Student: The target is a DUF1934 domain-containing protein from unclassified Candidatus Epulonipiscium.

Target sequence: MDNIKLHIKEIQSYEDFQNETKYTVNAKMGKKDKTVFIRYEHEGIKVNIKVKNEKIEISQEENGISKNILIFIENKPWQYRLYTEVGNIDIKISTQKIEYSYEPLHLYLKYDVLMNEKKISTNEYHYNLDL

Starting binder: FKFLIKLLKKLAKNKTNREEIKILKKIIEELKEEIKEAKENGDDEEEIEELEKILEVVKKLLLYVLAGEFGPGSNKKIQKAFGRIIRKIIKEIE

The two are predicted to dock like this:
Amino acid sequence: MDNIKLHIKEIQSYEDFQNETKYTVNAKMGKKDKTVFIRYEHEGIKVNIKVKNEKIEISQEENGISKNILIFIENKPWQYRLYTEVGNIDIKISTQKIEYSYEPLHLYLKYDVLMNEKKISTNEYHYNLDL
Amino acid sequence: FKFLIKLLKKLAKNKTNREEIKILKKIIEELKEEIKEAKENGDDEEEIEELEKILEVVKKLLLYVLAGEFGPGSNKKIQKAFGRIIRKIIKEIE
């Protein structure tokens, strides 16, 4: 795996609030067959990105606890059910756009998060090589 | 109100989505019980209305934190905004 620098921009848009964060990380990148792997850590969150066949998989670990593996495929929603004491919450990730290139490395991801079929947020992520 | 204020102060300091979800659920449970007791005891209707407004805000915060659980990376700006909102609520209760 190669050491690279990534510029990362994260945007989360809610009905009445938007959050934007920009930062640079030292990441490790590798390619095996047709699969690209990117690994980095930022503020205690370990992030692994796997790109294969127009499918993006993102897994995260925070404080030794793994979050759900996020799956992104254009026009193919991913679903998850949370069981709570006030009822079940159905979560759907609806991917709007994936833009990806390997040389130079560029990844743009835009998706909606829906809870019980209602859109709660639209998230955008930009990953670019630091020049 | 002591336990509720304690939970609200803990929430304002919290930095992870998972811990925020747990605390927010506890706050919602406490608020629901306080509202139920206030209605059963015939407490001041204005106080009950204020507690119900706080409950709605906390429910909205829980939805935003849950959406952030399904986002890659850190939600630091959302966490800072939550902290400010929670501290404002604490001042209104006190």

All structures and binding outcomes here are computed predictions, not measurements.

If the binder adopts Thr16→Ser, Glu29→Gln and Leu66→Asp, are they worth keeping?

Tutor: No, predicted binding declines, and the model cannot place the binder reliably. Thr16 and Glu29 make little or no contact, but Leu66, in helix 3, rests against the target's Ile89 and Met115. A charge beside those greasy side chains is the likeliest problem, though the changes come together.

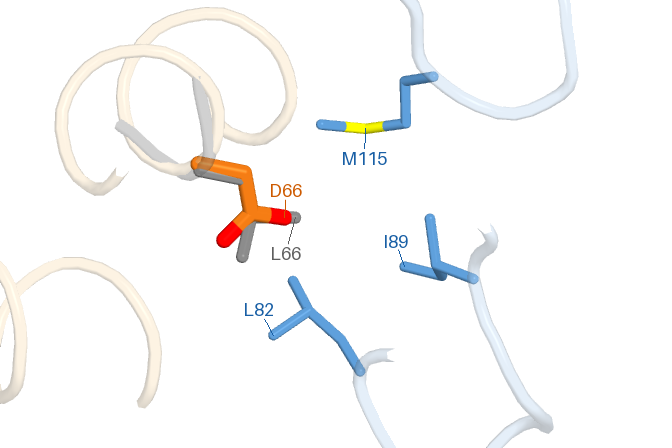
Leu66→Asp near target Leu82, Ile89 and Met115, with the old side chain gray, the new one orange and target residues blue. Dashes in these pictures mark polar contacts in a single prediction; the text counts only contacts that most of the models share.

Student: Would a variant with Gly73→His and Lys76→Trp be preferred over the current lead?

Tutor: No, neither is predicted to bind better. In the loop after helix 3, position 73 trades a backbone hydrogen bond to target Gln60 for packing against Ile45. Trp76 reaches target Thr21 and Glu43, but two contacts elsewhere disappear, so gains and losses may cancel.

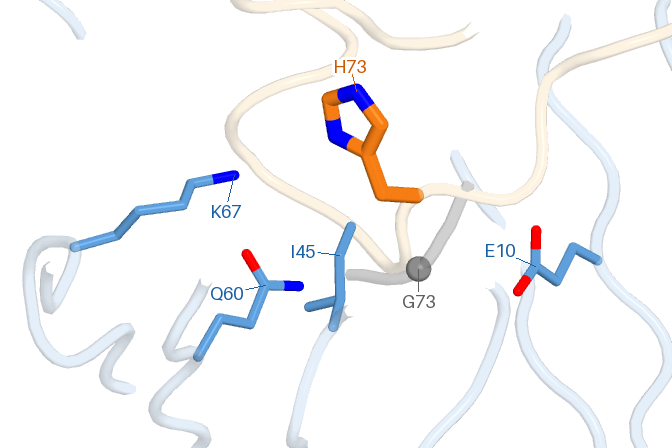
Gly73→His near target Glu10, Ile45, Gln60 and Lys67.

Student: My claim is that Lys60→Ser, Phe70→Asp and Pro72→Ala make a better binder. Do you agree?

Tutor: I disagree; predicted binding is worse, with no dependable pose. Lys60 pairs with target Asp16, and Pro72 lies against target Tyr125. Phe70 sits among the target's Leu70, Tyr80, Leu82, Ile91 and Ile93, a hydrophobic pocket that probably suits aspartate poorly.

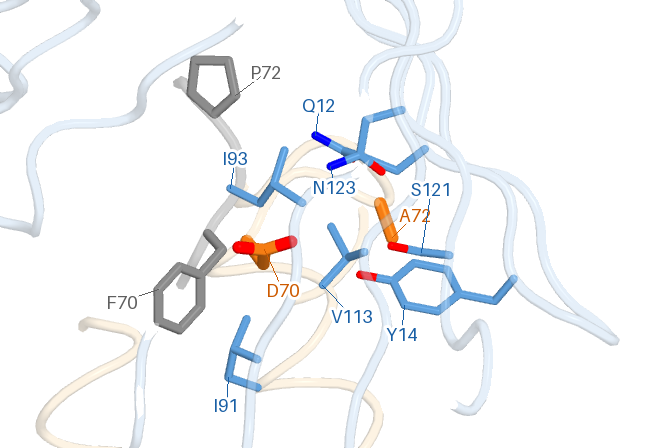
Phe70→Asp and Pro72→Ala laid onto the earlier pose, near target Tyr14, Ile91, Ile93 and Asn123.

Student: Are Glu29→Ala, Lys76→Tyr and Lys77→Gln worth adopting?

Tutor: Not especially; predicted binding barely changes. Neither Ala29 nor Tyr76 holds on to the target, and Gln77, in helix 4, meets target Asn19 just as lysine does.

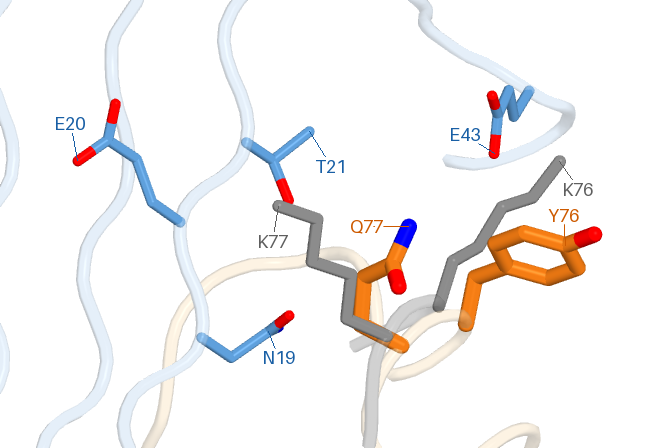
Lys77→Gln and Lys76→Tyr near target Asn19, Thr21 and Glu43.

Student: Would Leu66→Val be preferred?

Tutor: No, the two are computed to be level. The shorter side chain keeps target Met115 and exchanges Ile89 for Ile120, while a few other contacts come and go. Either hydrophobic residue seems to fit.

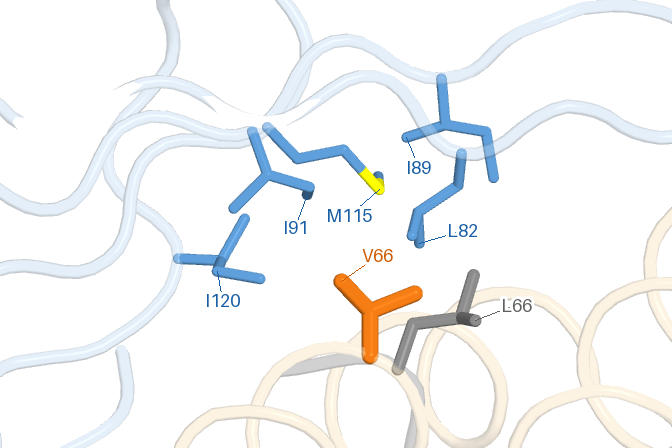
Leu66→Val near target Ile89, Met115 and Ile120.

Student: Suppose I claim that Arg18→Lys with Glu69→Tyr binds better.

Tutor: I disagree; the prediction is about equal. Lys18, in helix 2, lacks arginine's hydrogen bond to the backbone of target Ser66, so that bond looks dispensable. Position 69 only grazes target Lys67 either way.

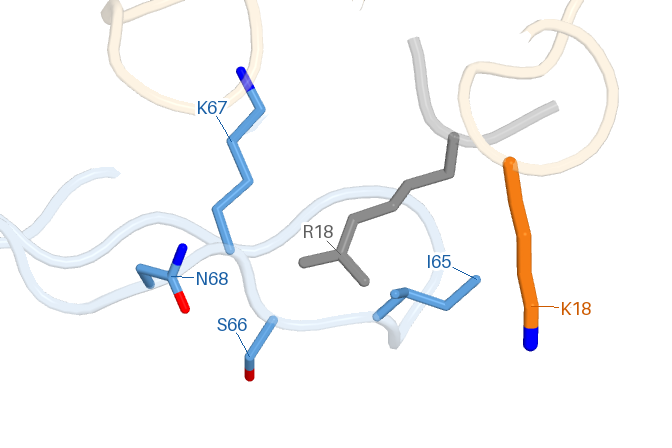
Arg18→Lys near target Ile65, Ser66, Lys67 and Asn68.

Student: Would Glu69→Leu, Phe70→Arg and Asn75→Gln be worth keeping?

Tutor: No, modelled binding falls and the pose becomes uncertain. Glu69 and Asn75 have little contact to lose, so suspicion falls on Arg70, which brings a charge to the pocket that holds the phenyl ring.

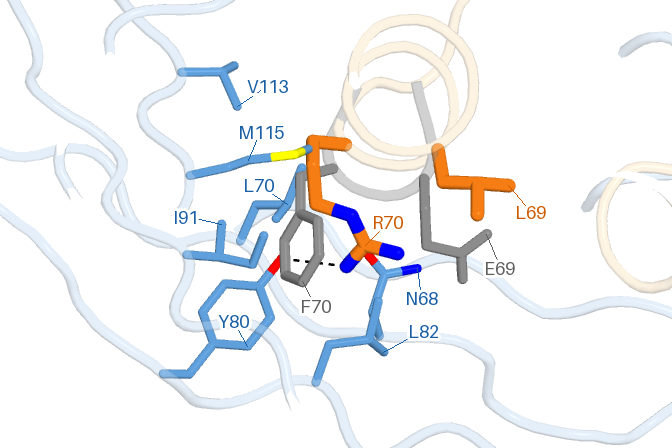
Phe70→Arg and Glu69→Leu near target Asn68, Leu70, Tyr80, Leu82 and Ile91.

Student: Is a variant with Lys60→Glu, Ala67→Phe and Phe70→Tyr preferable?

Tutor: No, the current lead is predicted to bind better, and the variant has no settled position. Glu60 could repel target Asp16, Phe67 could crowd the spot where alanine meets target Ile120, and Tyr70 adds a hydroxyl to a greasy pocket. This step cannot separate those explanations.

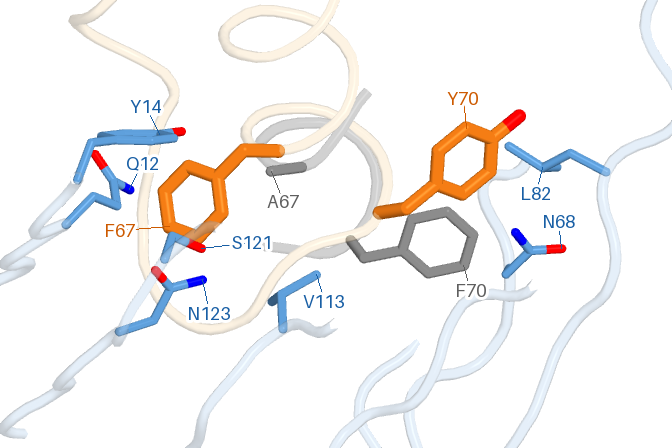
Phe70→Tyr and Ala67→Phe laid onto the earlier pose, near target Tyr14, Leu82, Val113 and Asn123.

Student: Tyr64→Glu with Gly73→Leu makes a better binder: agree or disagree?

Tutor: Disagree; it is predicted to bind worse, without a trustworthy pose. Tyr64, in helix 3, lies against target Tyr14 and hydrogen-bonds to Asp16, whereas glutamate has no ring and may repel that acid. Leucine might disturb the loop's bond to target Gln60, although histidine is tolerated there.

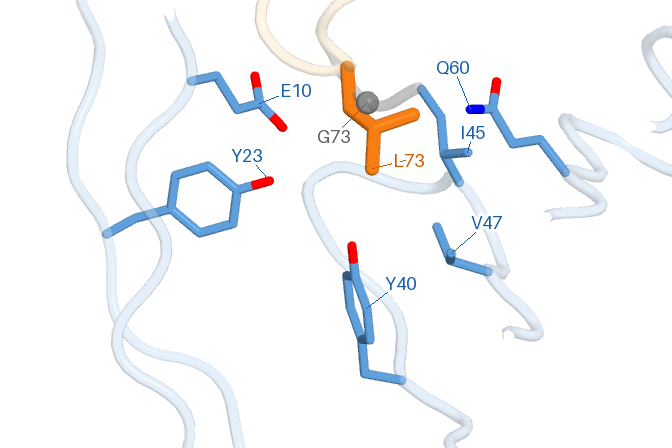
Gly73→Leu near target Glu10, Ile45, Val47 and Gln60.

Student: Is Thr16→Ser worth keeping on its own?

Tutor: Not especially; predicted binding hardly moves. This loop threonine just brushes target Asn63, and serine makes no lasting contact. That strengthens the case against Asp66 in the first step.

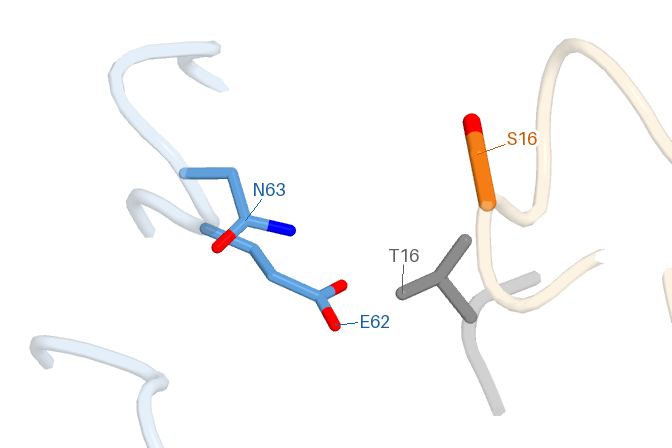
Thr16→Ser near target Glu62 and Asn63.

Student: Would you prefer Glu29→Ile, Ala67→Arg and Gly73→Ser to the current lead?

Tutor: No, the lead binds better in the model, which cannot dock this variant with confidence. Arg67 puts a long, charged side chain where alanine nestles against target Ile120. Crowding is plausible, but Ser73 may also upset the loop.

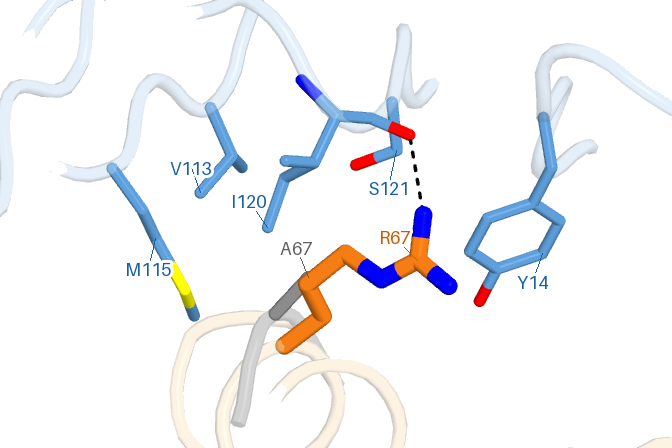
Ala67→Arg near target Tyr14, Met115 and Ile120.

Student: I claim Glu29→Phe with Leu63→Ser binds better. Agreed?

Tutor: Agreed, predicted binding improves, and this becomes the current lead. The changed residues don't explain it: position 29 still has no stable contact, and 63 still only skims target Met115 and Ile120. Elsewhere, Lys60 and Glu69 gain salt bridges to target Glu15 and Lys67, and Ser74 hydrogen-bonds to target Glu43, while Phe70 loses some packing.

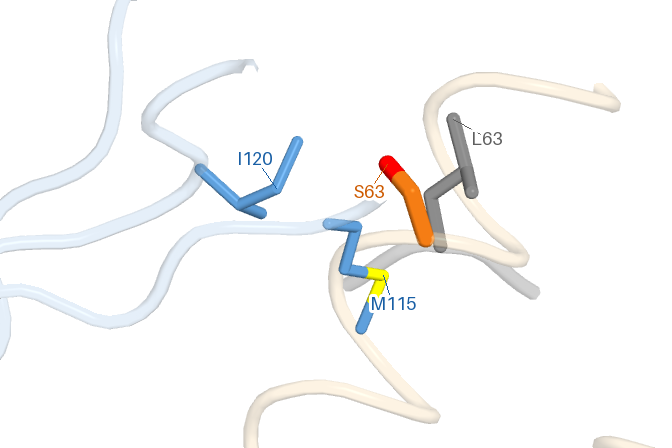
Leu63→Ser near target Met115 and Ile120.

Student: Is Lys77→Met worth adopting?

Tutor: No, predicted binding declines. Methionine keeps target Asn19 but loses Thr21, and the binder shifts, costing Tyr64 and Pro72 some contacts. Since glutamine is tolerated here earlier, this site may prefer a polar tip without needing a charge.

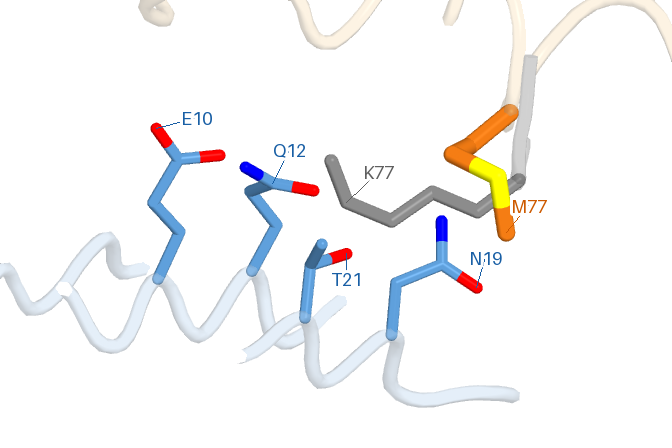
Lys77→Met near target Glu10, Gln12, Asn19 and Thr21.

Student: Would Lys25→Met be preferred?

Tutor: Yes, it is predicted to bind better and becomes the current lead. In helix 2, lysine's salt bridge to target Glu85 gives way to methionine packing against Thr84, Gly87 and Ile89. The binder shifts and sheds some contacts, but Lys26 takes over the bridge and Phe29 now meets target Val86. It seems to gain nonpolar contact while keeping that charge pair.

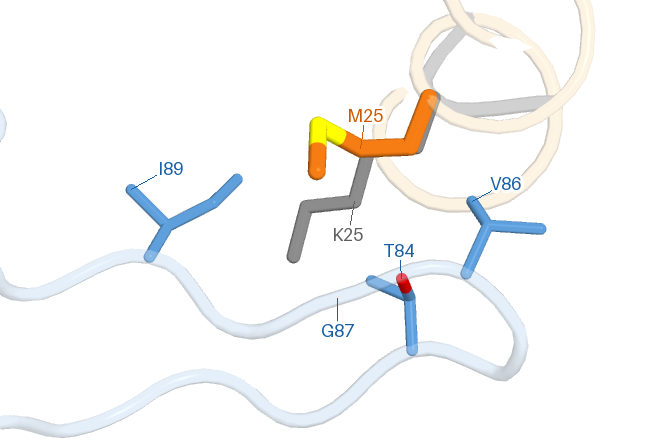
Lys25→Met near target Thr84, Val86, Gly87 and Ile89, with the old binder laid onto the new pose.

Student: Lys60→Glu alone gives a better binder: agree or disagree?

Tutor: Disagree; the prediction is about equal. The salt bridge to target Asp16 vanishes at no apparent cost, perhaps because exposed charge pairs add little. That points toward Phe67 or Tyr70 in the earlier trio, though the lead has since changed.

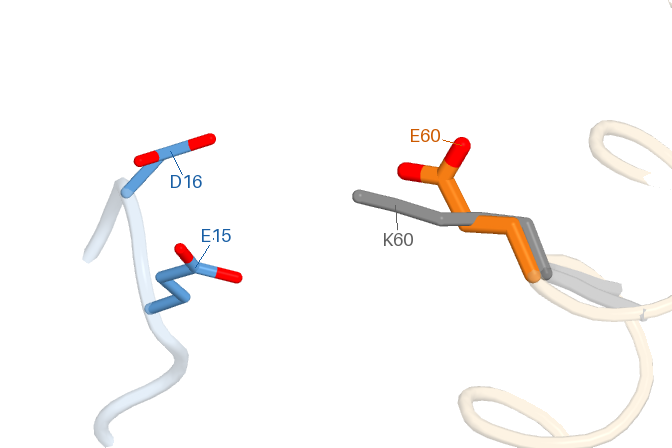
Lys60→Glu near target Glu15 and Asp16.

Student: Would Met25→Leu be worth keeping?

Tutor: No, computed binding drops. Leucine keeps target Thr84 and Ile89 but misses Gly87. Being hydrophobic is apparently not enough; methionine's longer, unbranched chain may follow this surface better.

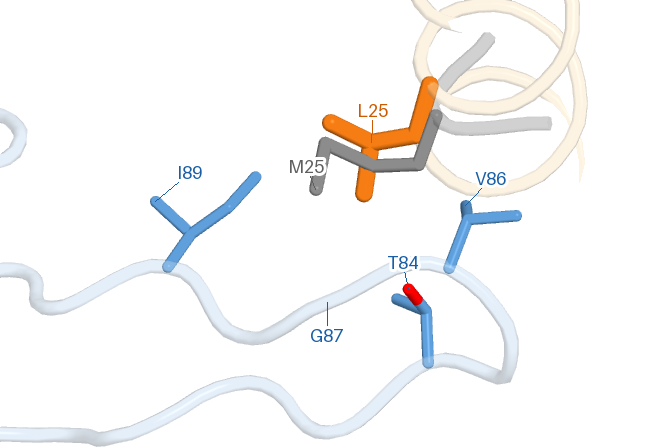
Met25→Leu near target Thr84, Val86, Gly87 and Ile89.

Student: Is a variant with Leu4→Ile, Leu66→Val and Ala81→Val preferable?

Tutor: Yes, it is predicted to bind better and becomes the current lead. Val66 keeps target Ile91 and Met115 and trades Ile89 for Ile120. Positions 4 and 81, in helices 1 and 4, make no consistent target contact before or after. Val66 alone is neutral in the earlier design, so no single change gets the credit.

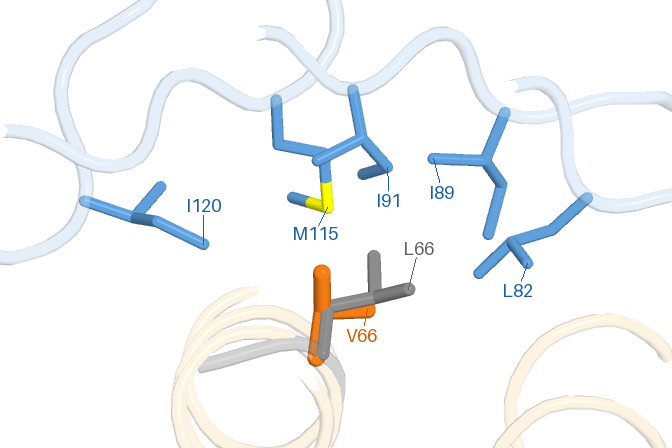
Leu66→Val near target Ile89, Ile91, Met115 and Ile120.

Student: I claim Glu92→Ala binds better. Do you agree?

Tutor: No, it is modelled as about equal. This helix 4 position lies away from the target with either side chain.

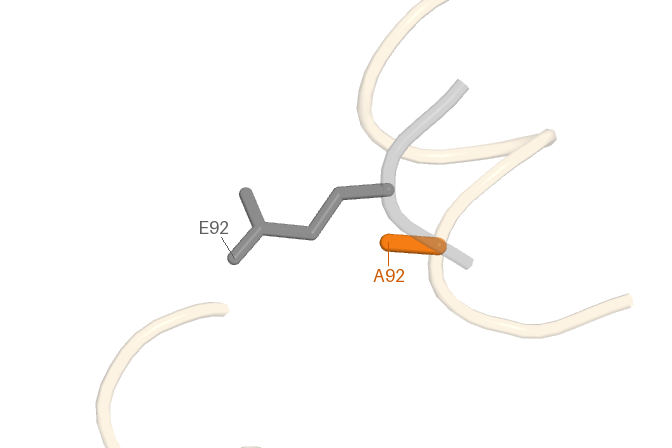
Glu92→Ala, with no target residue close enough to draw.

Student: Are Tyr64→Thr and Ser74→Gly worth adopting?

Tutor: No, predicted binding declines. Threonine keeps target Tyr14 but loses Phe17 and the hydrogen bond to Asp16. Position 74 has only glancing contact either way. New salt bridges form elsewhere, but Met25, Leu62 and Ala67 lose packing. The missing ring is the likelier cause, though glycine could loosen the loop.

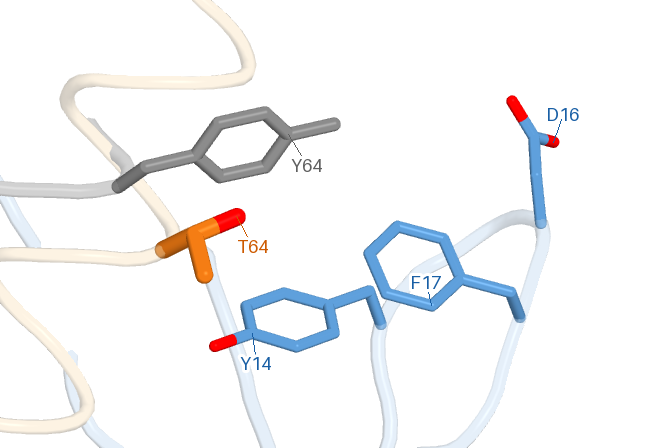
Tyr64→Thr near target Tyr14, Asp16 and Phe17.

Student: Which design comes out best overall?

Tutor: The one carrying Leu4→Ile, Lys25→Met, Glu29→Phe, Leu63→Ser, Leu66→Val and Ala81→Val. It is predicted to bind far better than the start, with a confidently modelled interface.

Final binder: FKFIIKLLKKLAKNKTNREEIKILMKIIFELKEEIKEAKENGDDEEEIEELEKILEVVKKLLSYVVAGEFGPGSNKKIQKVFGRIIRKIIKEIE

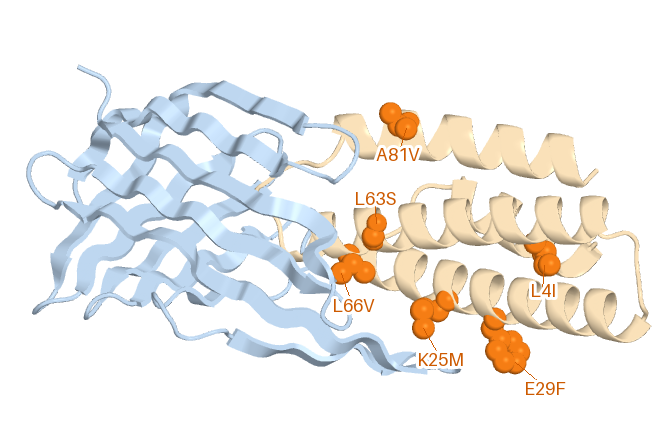
The final complex, with the target pale blue, the binder pale orange and side chains that differ from the start as orange spheres.

Student: What does this target want from a binder?

Tutor: The predictions favor hydrophobic packing against its strands, centered on binder Phe70 in the pocket lined by target Leu70, Tyr80, Leu82, Ile91, Ile93 and Val113. Beside it, they favor valine or leucine at 66, a small Ala67 against target Ile120, and Tyr64 reaching target Tyr14, Asp16 and Phe17. The binder's Gly71, Pro72 and Gly73 loop adds packing and backbone hydrogen bonds to target Gln60 and Lys67.

In helix 2, methionine at 25 is favored over lysine or leucine, with Lys26 pairing with target Glu85 and Phe29 against target Val86. Position 77 appears to suit a polar residue better than methionine, while 16, 18, 60, 76 and 92 tolerate the substitutions seen in the neutral steps.

The predictions argue against a charge at 66, bulk at 67, and replacing Tyr64 or Phe70, although each of those warnings comes from changes made in combination.